# Side-chain changes in a nanobody directed at UPF0102 protein GXZ70_06230

The site on UPF0102 protein GXZ70_06230 posed a problem of mixed chemistry. A helix carrying charged, polar and hydrophobic side chains lay beside a strand offering backbone hydrogen bonds, so a binder had to cover greasy surface without leaving buried polar groups unpartnered. All structures and effects on binding described here were computed, not measured.

Target sequence: MSIGSYGEDLAERFLINKGYKILERNFRCRLGEIDIIAMDGTVLVFIEVKTRRNQKFGLPCEAITSEKFRHLKKAATYYAMVSSMETYDMRIDVIEILIKGGKHYLHHLENAQR

Starting nanobody: QVQLQESGGGLVQAGGSLRLSCAASGTSFPIYTAGWYRQAPGKEREFVATIDSDDLISYADSVKGRFTISRDNAKNTVYLQMNSLKPEDTAVYYCAVTLRRYSRFDYWGQGTQVTVSS

Predicted complex (target, then binder):
């Protein structure tokens, strides 16, 4: 299992524990890719999962780049359209997982925006 | 049938420390995931920390570096070590657990009061 796929499994478990309902993993379309799509109550949430090893510098959780955010937003809009969910409030979140010393540290940044 | 008993709350001066415990009884199955949540008067319950059986650990930003979640599987008990306490940490703290790998928290404790005086 790749480190990215493993990180997505960990993120899914964390979200389920928090009461999210997972709708889809690894949604792909011409406009982009979305790692996890879930419901937080009545809010449709699109989650980018970032997994890394051994922190060197900087913050454990980083905001996504403007370009990545734009691609996520396009793919999210498309998903909402084809799933007939355009009327839902929508949010983009980031989950970062740091693998350090045999432990996995998860940071969930709700409503991530550059 | 699963019951959770929190303990270790109380009154402490700012800068002090407390250790919360949450013991699970009424089951022979170990805790898979445990978490701590807190609720201050007039506020919504907020996430504090979680730990699962695969050592996936998460902290709220407001407590990172000050609080440490841990577990003792032999005692089916989870702990929250709270250091460098601030008045803003004043709340009722709730333990939450699930016995299943892919489940929301099914069992919640009654809560223990933590009060941090300035």
């Amino acid at each position: 299992m790749s480190i990215g796929s493993y990180g997505e499994d960990l993120a899914e478990r964390f979200l389920i524990n928090k009461g999210y309902k997972i709708l889809e993993r690894n949604f792909r379309c011409r406009l982009g890719e979305i790692d996890i799509i879930a419901m937080d109550g009545t809010v449709l949430v699109f989650i980018e999962v970032k997994t890394r090893r051994n922190q060197k510098f900087g913050l454990p959780c980083e905001a996504i780049t403007s370009e990545k955010f734009r691609h996520l937003k396009k793919a999210a809009t498309y998903y909402a359209m084809v799933s007939s969910m355009e009327t839902y409030d929508m949010r983009i979140d980031v989950i970062e997982i740091l693998i350090k010393g045999g432990k996995h540290y998860l940071h969930h940044l709700e409503n991530a925006q550059r | 049938q699963v019951q959770l008993q929190e303990s270790g709350g109380g009154l402490v001066q700012a800068g002090g420390s407390l250790r919360l415990s949450c013991a699970a009884s009424g089951t022979s199955f170990p805790i898979y995931t445990a978490g701590w949540y807190r609720q201050a008067p007039g506020k919504e319950r907020e996430f504090v920390a979680t730990i699962d059986s695969d050592d996936l650990i998460s902290y709220a930003d407001s407590v990172k570096g000050r609080f440490t979640i841990s577990r003792d599987n032999a005692k089916n008990t989870v702990y929250l070590q709270m250091n460098s306490l601030k008045p803003e940490d004043t709340a009722v703290y709730y333990c939450a657990v699930t016995l299943r790998r892919y489940s929301r928290f099914d069992y919640w404790g009654q809560g223990t009061q933590v009060t941090v005086s300035s």

Residues were numbered sequentially along each chain, not by an antibody scheme. Initially, the binder's CDR2 paired with target strand residues H104 and L106, binder D52 and D54 formed salt bridges with target R13, and CDR3 lay against the helix around target I16 and N17. Each mutant was made from, and compared with, the working design, meaning the best binder up to that point.

## 1. T50D/R101K

With T50D/R101K, predicted affinity fell sharply. The mutant had no reliable binding pose. Binder T50 had grazed target F14, and R101 had rested on target R13 despite their like charges. Lysine preserved that charge, whereas aspartate may have been costly to bury near an aromatic ring, but the two effects could not be separated.

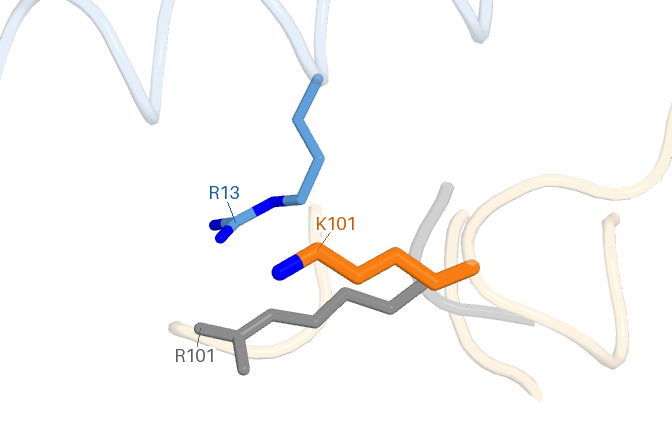
R101K, overlaid on the earlier pose, is shown near target R13, with the old side chain gray, the new one orange and target residues blue. The close-ups each come from a single predicted structure, whose polar contacts are dashed; some don't hold up in repeat predictions, and the text doesn't count them.

## 2. S58F

S58F was predicted to destabilize the complex severely. Binder S58, in CDR2, had fitted against target F14 and L106 and hydrogen-bonded to the L106 backbone. No credible pose remained with phenylalanine, which suggested that this hydrophobic spot had too little room for a ring.

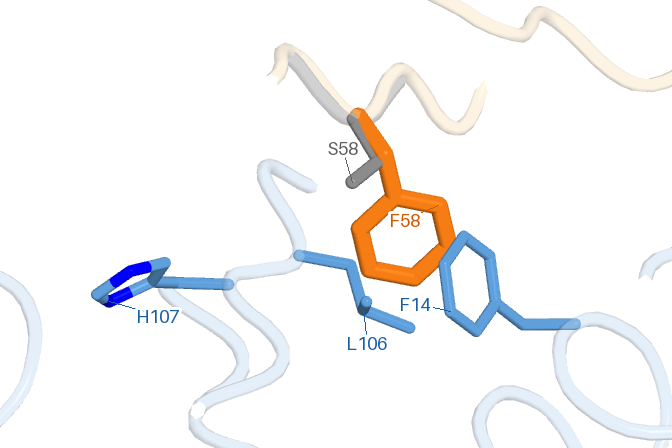
S58F is overlaid on the earlier pose beside target F14, L106 and H107.

## 3. F105L

F105L came out ahead in the prediction and became the working design. The CDR3 phenylalanine had leaned on target N17. Leucine kept that contact and added a backbone-to-backbone hydrogen bond with N17, while binder T33 also gained a hydrogen bond to it. The smaller side chain plausibly let the loop settle closer to the helix.

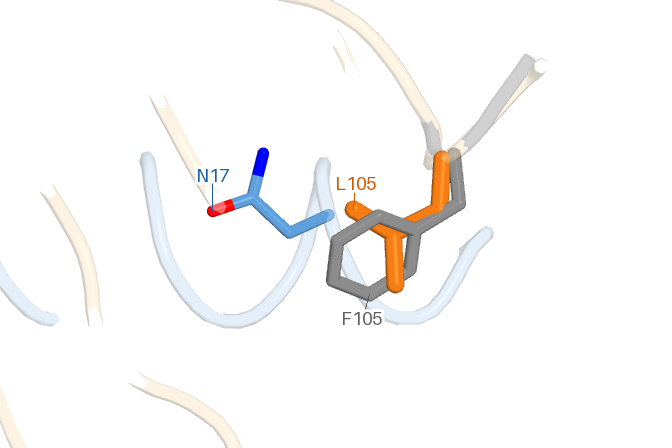
F105L is shown with target N17.

## 4. T33A/S58A/S103A/R104P

Predicted affinity rose with T33A/S58A/S103A/R104P, and all four changes were carried forward. Binder A33 gave up the hydrogen bond to target N17. Binder A58 lost its bond to target L106 but still nestled against L106 and F14, while framework F47 lost its packing on target F14 and K18.

In CDR3, A103 retained the backbone hydrogen bond to target N17, and P104, like the arginine, only brushed the target. The contacts did not explain the gain, although proline may have stiffened the loop.

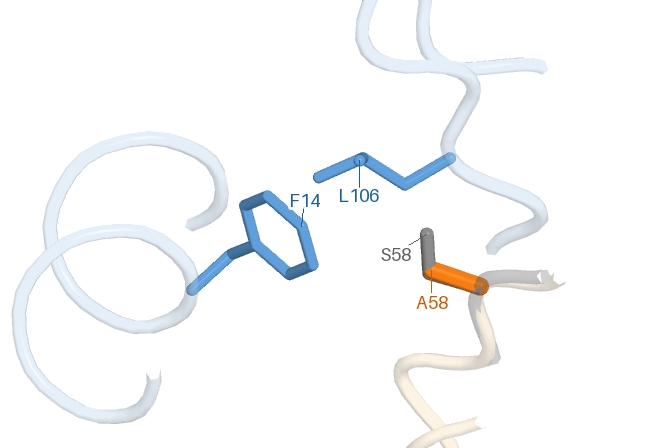
S58A is shown with target F14 and L106.

## 5. L56D/I57T/A103D/P104V

L56D/I57T/A103D/P104V underperformed badly in silico, and its pose could not be established. Binder L56 had covered target L10, H104 and L106, and I57 had paired with the target strand. Binder A103 and P104 had sat near target N17. Placing aspartate in the largely hydrophobic patch was a likely liability, though any of the changes could have contributed.

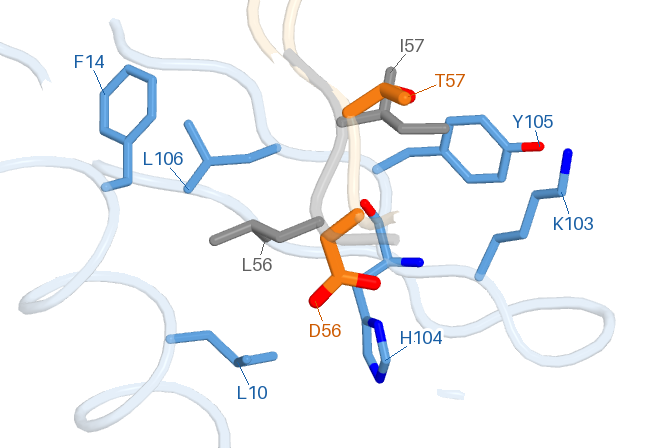
L56D and I57T are overlaid on the earlier pose near target L10, H104, Y105 and L106.

## 6. I57V/P104I

I57V/P104I was expected to reduce affinity greatly. No dependable pose emerged. Binder I57 had packed against target Y105, and P104 had skimmed target I16, N17 and G19. Valine removed only one carbon, so an altered CDR3 shape after the loss of proline was a possible, unproven cause.

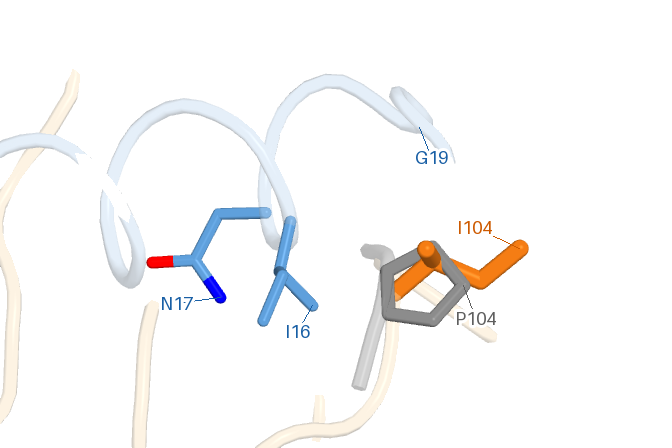
P104I is overlaid on the earlier pose near target I16, N17 and G19.

## 7. I57Y/A58W

The I57Y/A58W mutant came out far behind in the prediction. It could not be placed on the target with confidence. Both binder positions had lain tight against the target strand, with A58 also meeting target F14. Large rings probably crowded the strand pairing, consistent with the result for S58F.

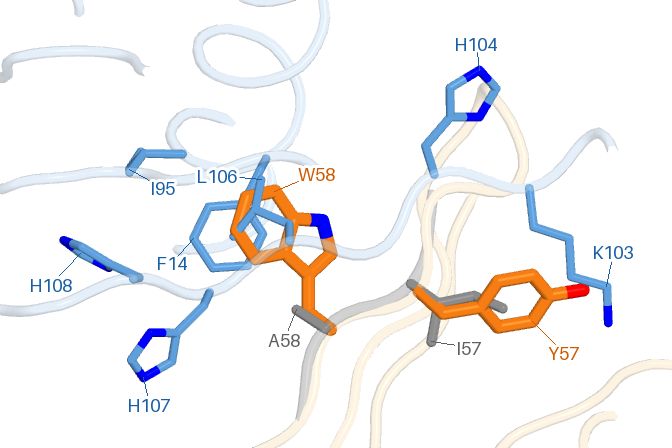
A58W and I57Y are overlaid on the earlier pose near target F14, H104, L106 and H107.

## 8. L56I/L105V

For L56I/L105V, predicted affinity dropped steeply, and no convincing pose was found. Binder L56 had rested on target L10, H104 and L106, and binder L105 on target N17. Both replacements stayed hydrophobic but branched closer to the backbone, suggesting that shape mattered at one or both positions.

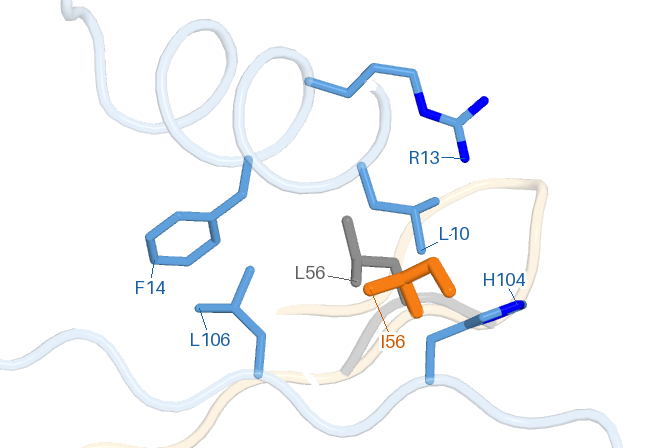
L56I is overlaid on the earlier pose near target L10, F14, H104 and L106.

## 9. I57V/L105M

I57V/L105M underperformed in silico. Binder V57 preserved the backbone pairing with target H104 and L106 but no longer packed on target Y105. Binder M105 lost the backbone hydrogen bond to target N17 and scarcely reached it.

Binder D52 also lost its salt bridge to target R13, and binder L56 left target L10. Renewed packing by binder F47 and R101 apparently did not compensate. Because this mutant kept a pose, V57 alone seemed an unlikely explanation for the loss of one in mutant 6.

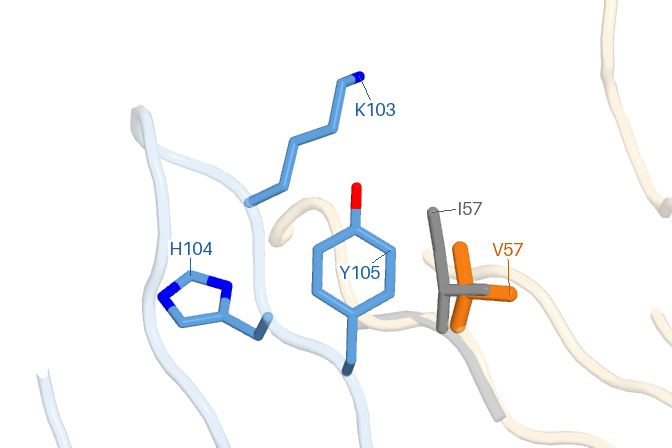
I57V is shown with target K103, H104 and Y105.

## 10. P30K/Y32D

P30K/Y32D was predicted to stabilize the complex, and both CDR1 changes entered the working design. Binder Y32 had only grazed target R13, whereas D32 formed a salt bridge with it. Binder S53 gained a hydrogen bond to the same arginine, and binder D52 and R101 packed against it. Fuller enclosure of this positive side chain may have helped, but K30, which like the proline made no lasting contact, could have acted through loop shape.

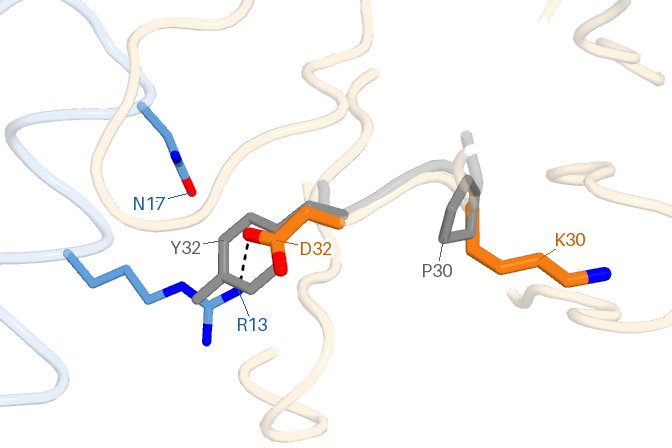
Y32D and P30K are shown with target R13 and N17.

## 11. Y102H

Y102H left predicted affinity essentially unchanged and was not kept. The CDR3 tyrosine had lain across target R13 and I16, while the smaller histidine merely brushed I16. That aromatic packing therefore appeared to contribute little.

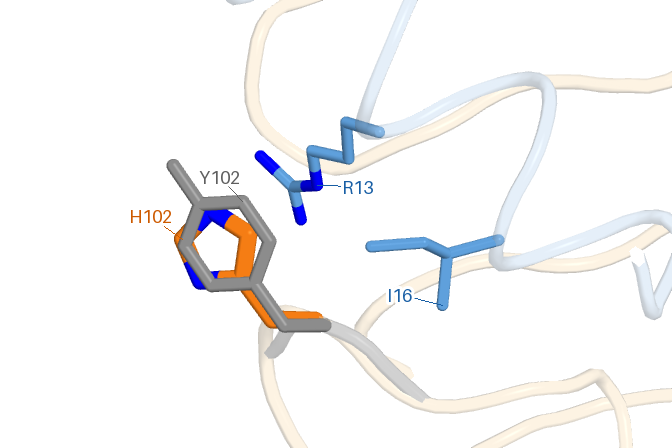
Y102H is shown with target R13 and I16.

## 12. F29K/A34G

F29K/A34G outperformed the working design in silico and replaced it. Neither CDR1 position made sustained contact with the target before or after, and the only contact difference was that binder D61 stopped packing on target H107. The interface offered no explanation, leaving an indirect effect on the loop as a possibility.

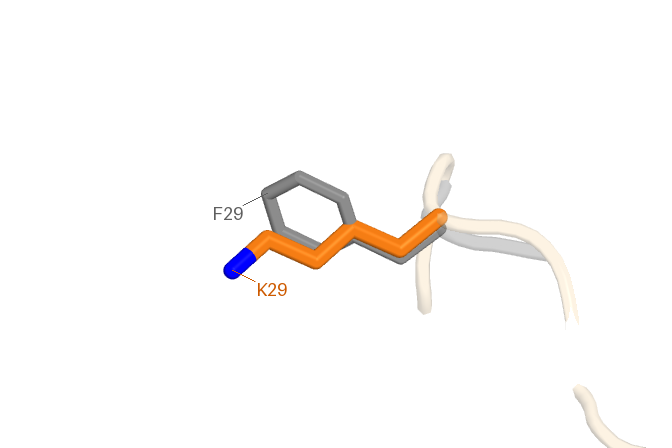
F29K is shown, with no target residue close enough to be drawn.

## 13. D54T/L105G

D54T/L105G was predicted to destabilize the complex strongly. Binder T54 kept the backbone hydrogen bond to target H104 but lost the aspartate's salt bridge with target R13 and its packing on target L10. Binder G105 disengaged from target N17, and binder A103 lost its bond to N17 as well. New packing of binder T50 and L56 on target F14 apparently could not offset damage at both helix anchors.

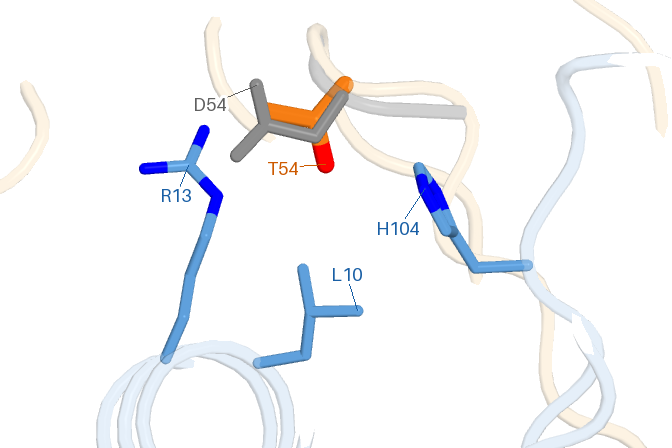
D54T is shown with target L10, R13 and H104.

## 14. T50V

T50V came out level in the prediction, so the working design stood. Exchanging the hydroxyl for a methyl turned a glancing contact with target F14 into real packing. Binder L56 also gained contact with F14 but lost it with target H104, so the gains and loss may have cancelled.

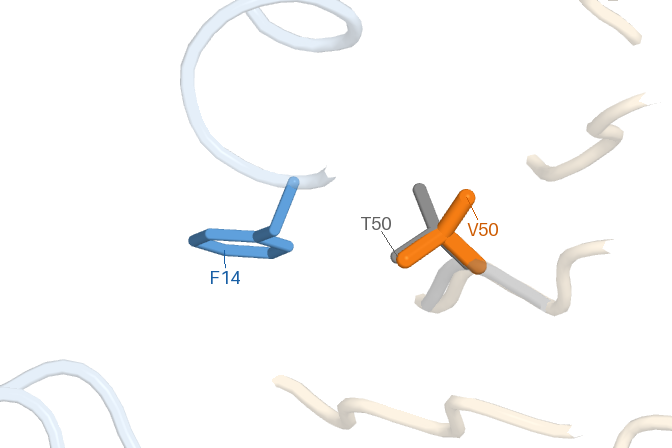
T50V is shown with target F14.

## 15. D52Y/D54Y/R101Y/P104S

Predicted affinity fell heavily with D52Y/D54Y/R101Y/P104S. The mutant yielded no trustworthy pose. Binder D52 and D54 had formed salt bridges with target R13, and R101 had flanked it. Tyrosines removed the like-charge pairing but also those bridges, and added bulk, while serine may have loosened CDR3. No single change could be blamed.

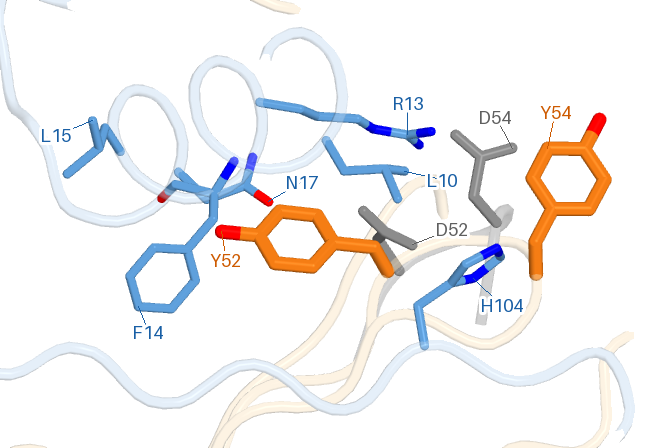
D52Y and D54Y are overlaid on the earlier pose near target L10, R13, F14 and H104.

## 16. D32G/D52V/Y59F/Y102K

D32G/D52V/Y59F/Y102K was expected to reduce affinity. Binder G32 lost contact with target R13, V52 touched it without a salt bridge, and binder S53 lost its hydrogen bond to it. Binder F59, like the tyrosine, only grazed target L106.

Binder K102 retained packing on target R13 and I16 and added a salt bridge with target E12. This and other new contacts seemed insufficient to repay the weakened network around R13.

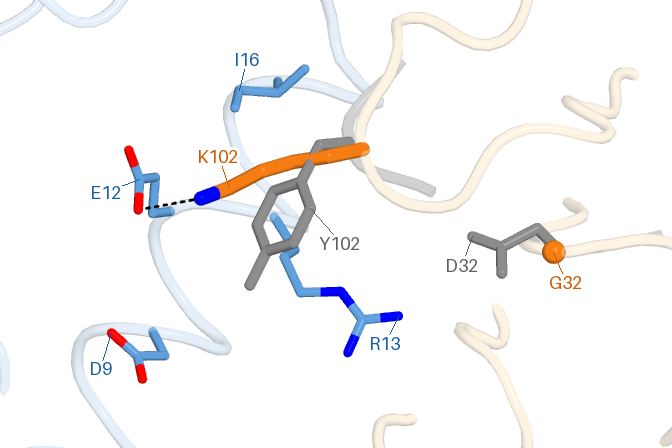
Y102K and D32G are shown with target D9, E12, R13 and I16.

## 17. D32Q/Y102E

D32Q/Y102E performed on a par with the working design in silico and was not adopted. Binder Q32 lost the salt bridge and backbone hydrogen bond to target R13, and binder S53 also released it. Binder E102 still packed on R13 but no longer on target I16. The D32 bridge was thus dispensable here, perhaps because glutamate supplied replacement negative charge nearby, although it formed no bridge itself.

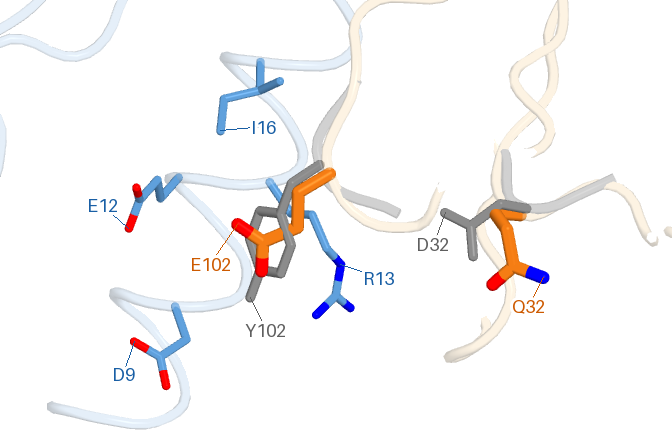
Y102E and D32Q are shown with target D9, E12, R13 and I16.

## 18. S53E/D54I/T98H/P104H

S53E/D54I/T98H/P104H came out far behind in the prediction. Binder E53 turned a hydrogen bond with target R13 into a salt bridge, but I54 could only pack on R13, and the bridge from binder D32 disappeared.

In CDR3, H98 gained a hydrogen bond to the backbone of target N17, while the new histidine at 104 made no steady contact and A103 lost its bond to N17. The new polar contacts did not appear to substitute for the old arrangement.

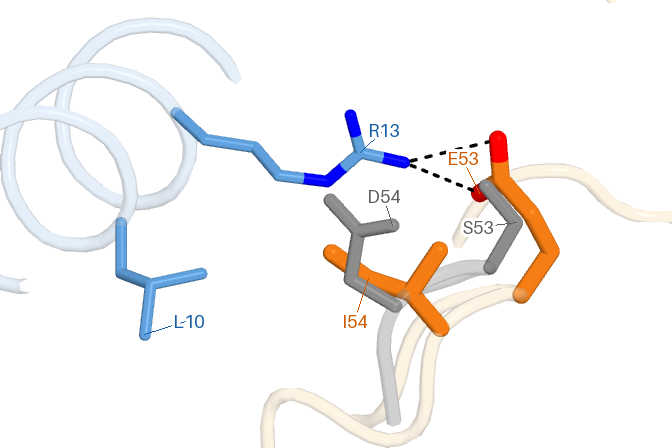
D54I and S53E are shown with target L10 and R13.

## The final design and what the predictions favored

The best design overall was mutant 12, carrying F29K/P30K/Y32D/T33A/A34G/S58A/S103A/R104P/F105L. Its predicted affinity was far above that of the starting nanobody, and its interface was modelled with confidence.

Final sequence: QVQLQESGGGLVQAGGSLRLSCAASGTSKKIDAGGWYRQAPGKEREFVATIDSDDLIAYADSVKGRFTISRDNAKNTVYLQMNSLKPEDTAVYYCAVTLRRYAPLDYWGQGTQVTVSS

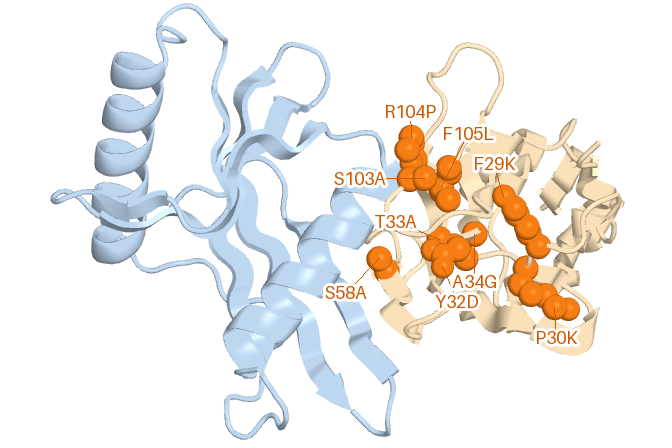
The final complex is shown with the target pale blue, the binder pale orange and side chains differing from the start as orange spheres.

The predictions favored a binder that surrounded target R13 with acidic side chains. Every mutant replacing binder D52 or D54 fell behind, though always alongside other changes, while D32 was replaceable in one context.

Along the target strand, they favored backbone pairing through binder D55 and I57, leucine at 56 over target L10, H104 and L106, and a small residue at 58 against target F14. At target N17, they favored backbone hydrogen bonds from binder 103 and 105, with leucine at 105 and proline retained between them. Binder 50 accepted threonine or valine, and 102 tolerated some variety.

The clearest thing to avoid was bulk at binder 58. Less certainly, the predictions disfavored aspartate at 50 or 56 beside hydrophobic target residues, and gaining a new contact at the expense of the established ones around target R13 and N17.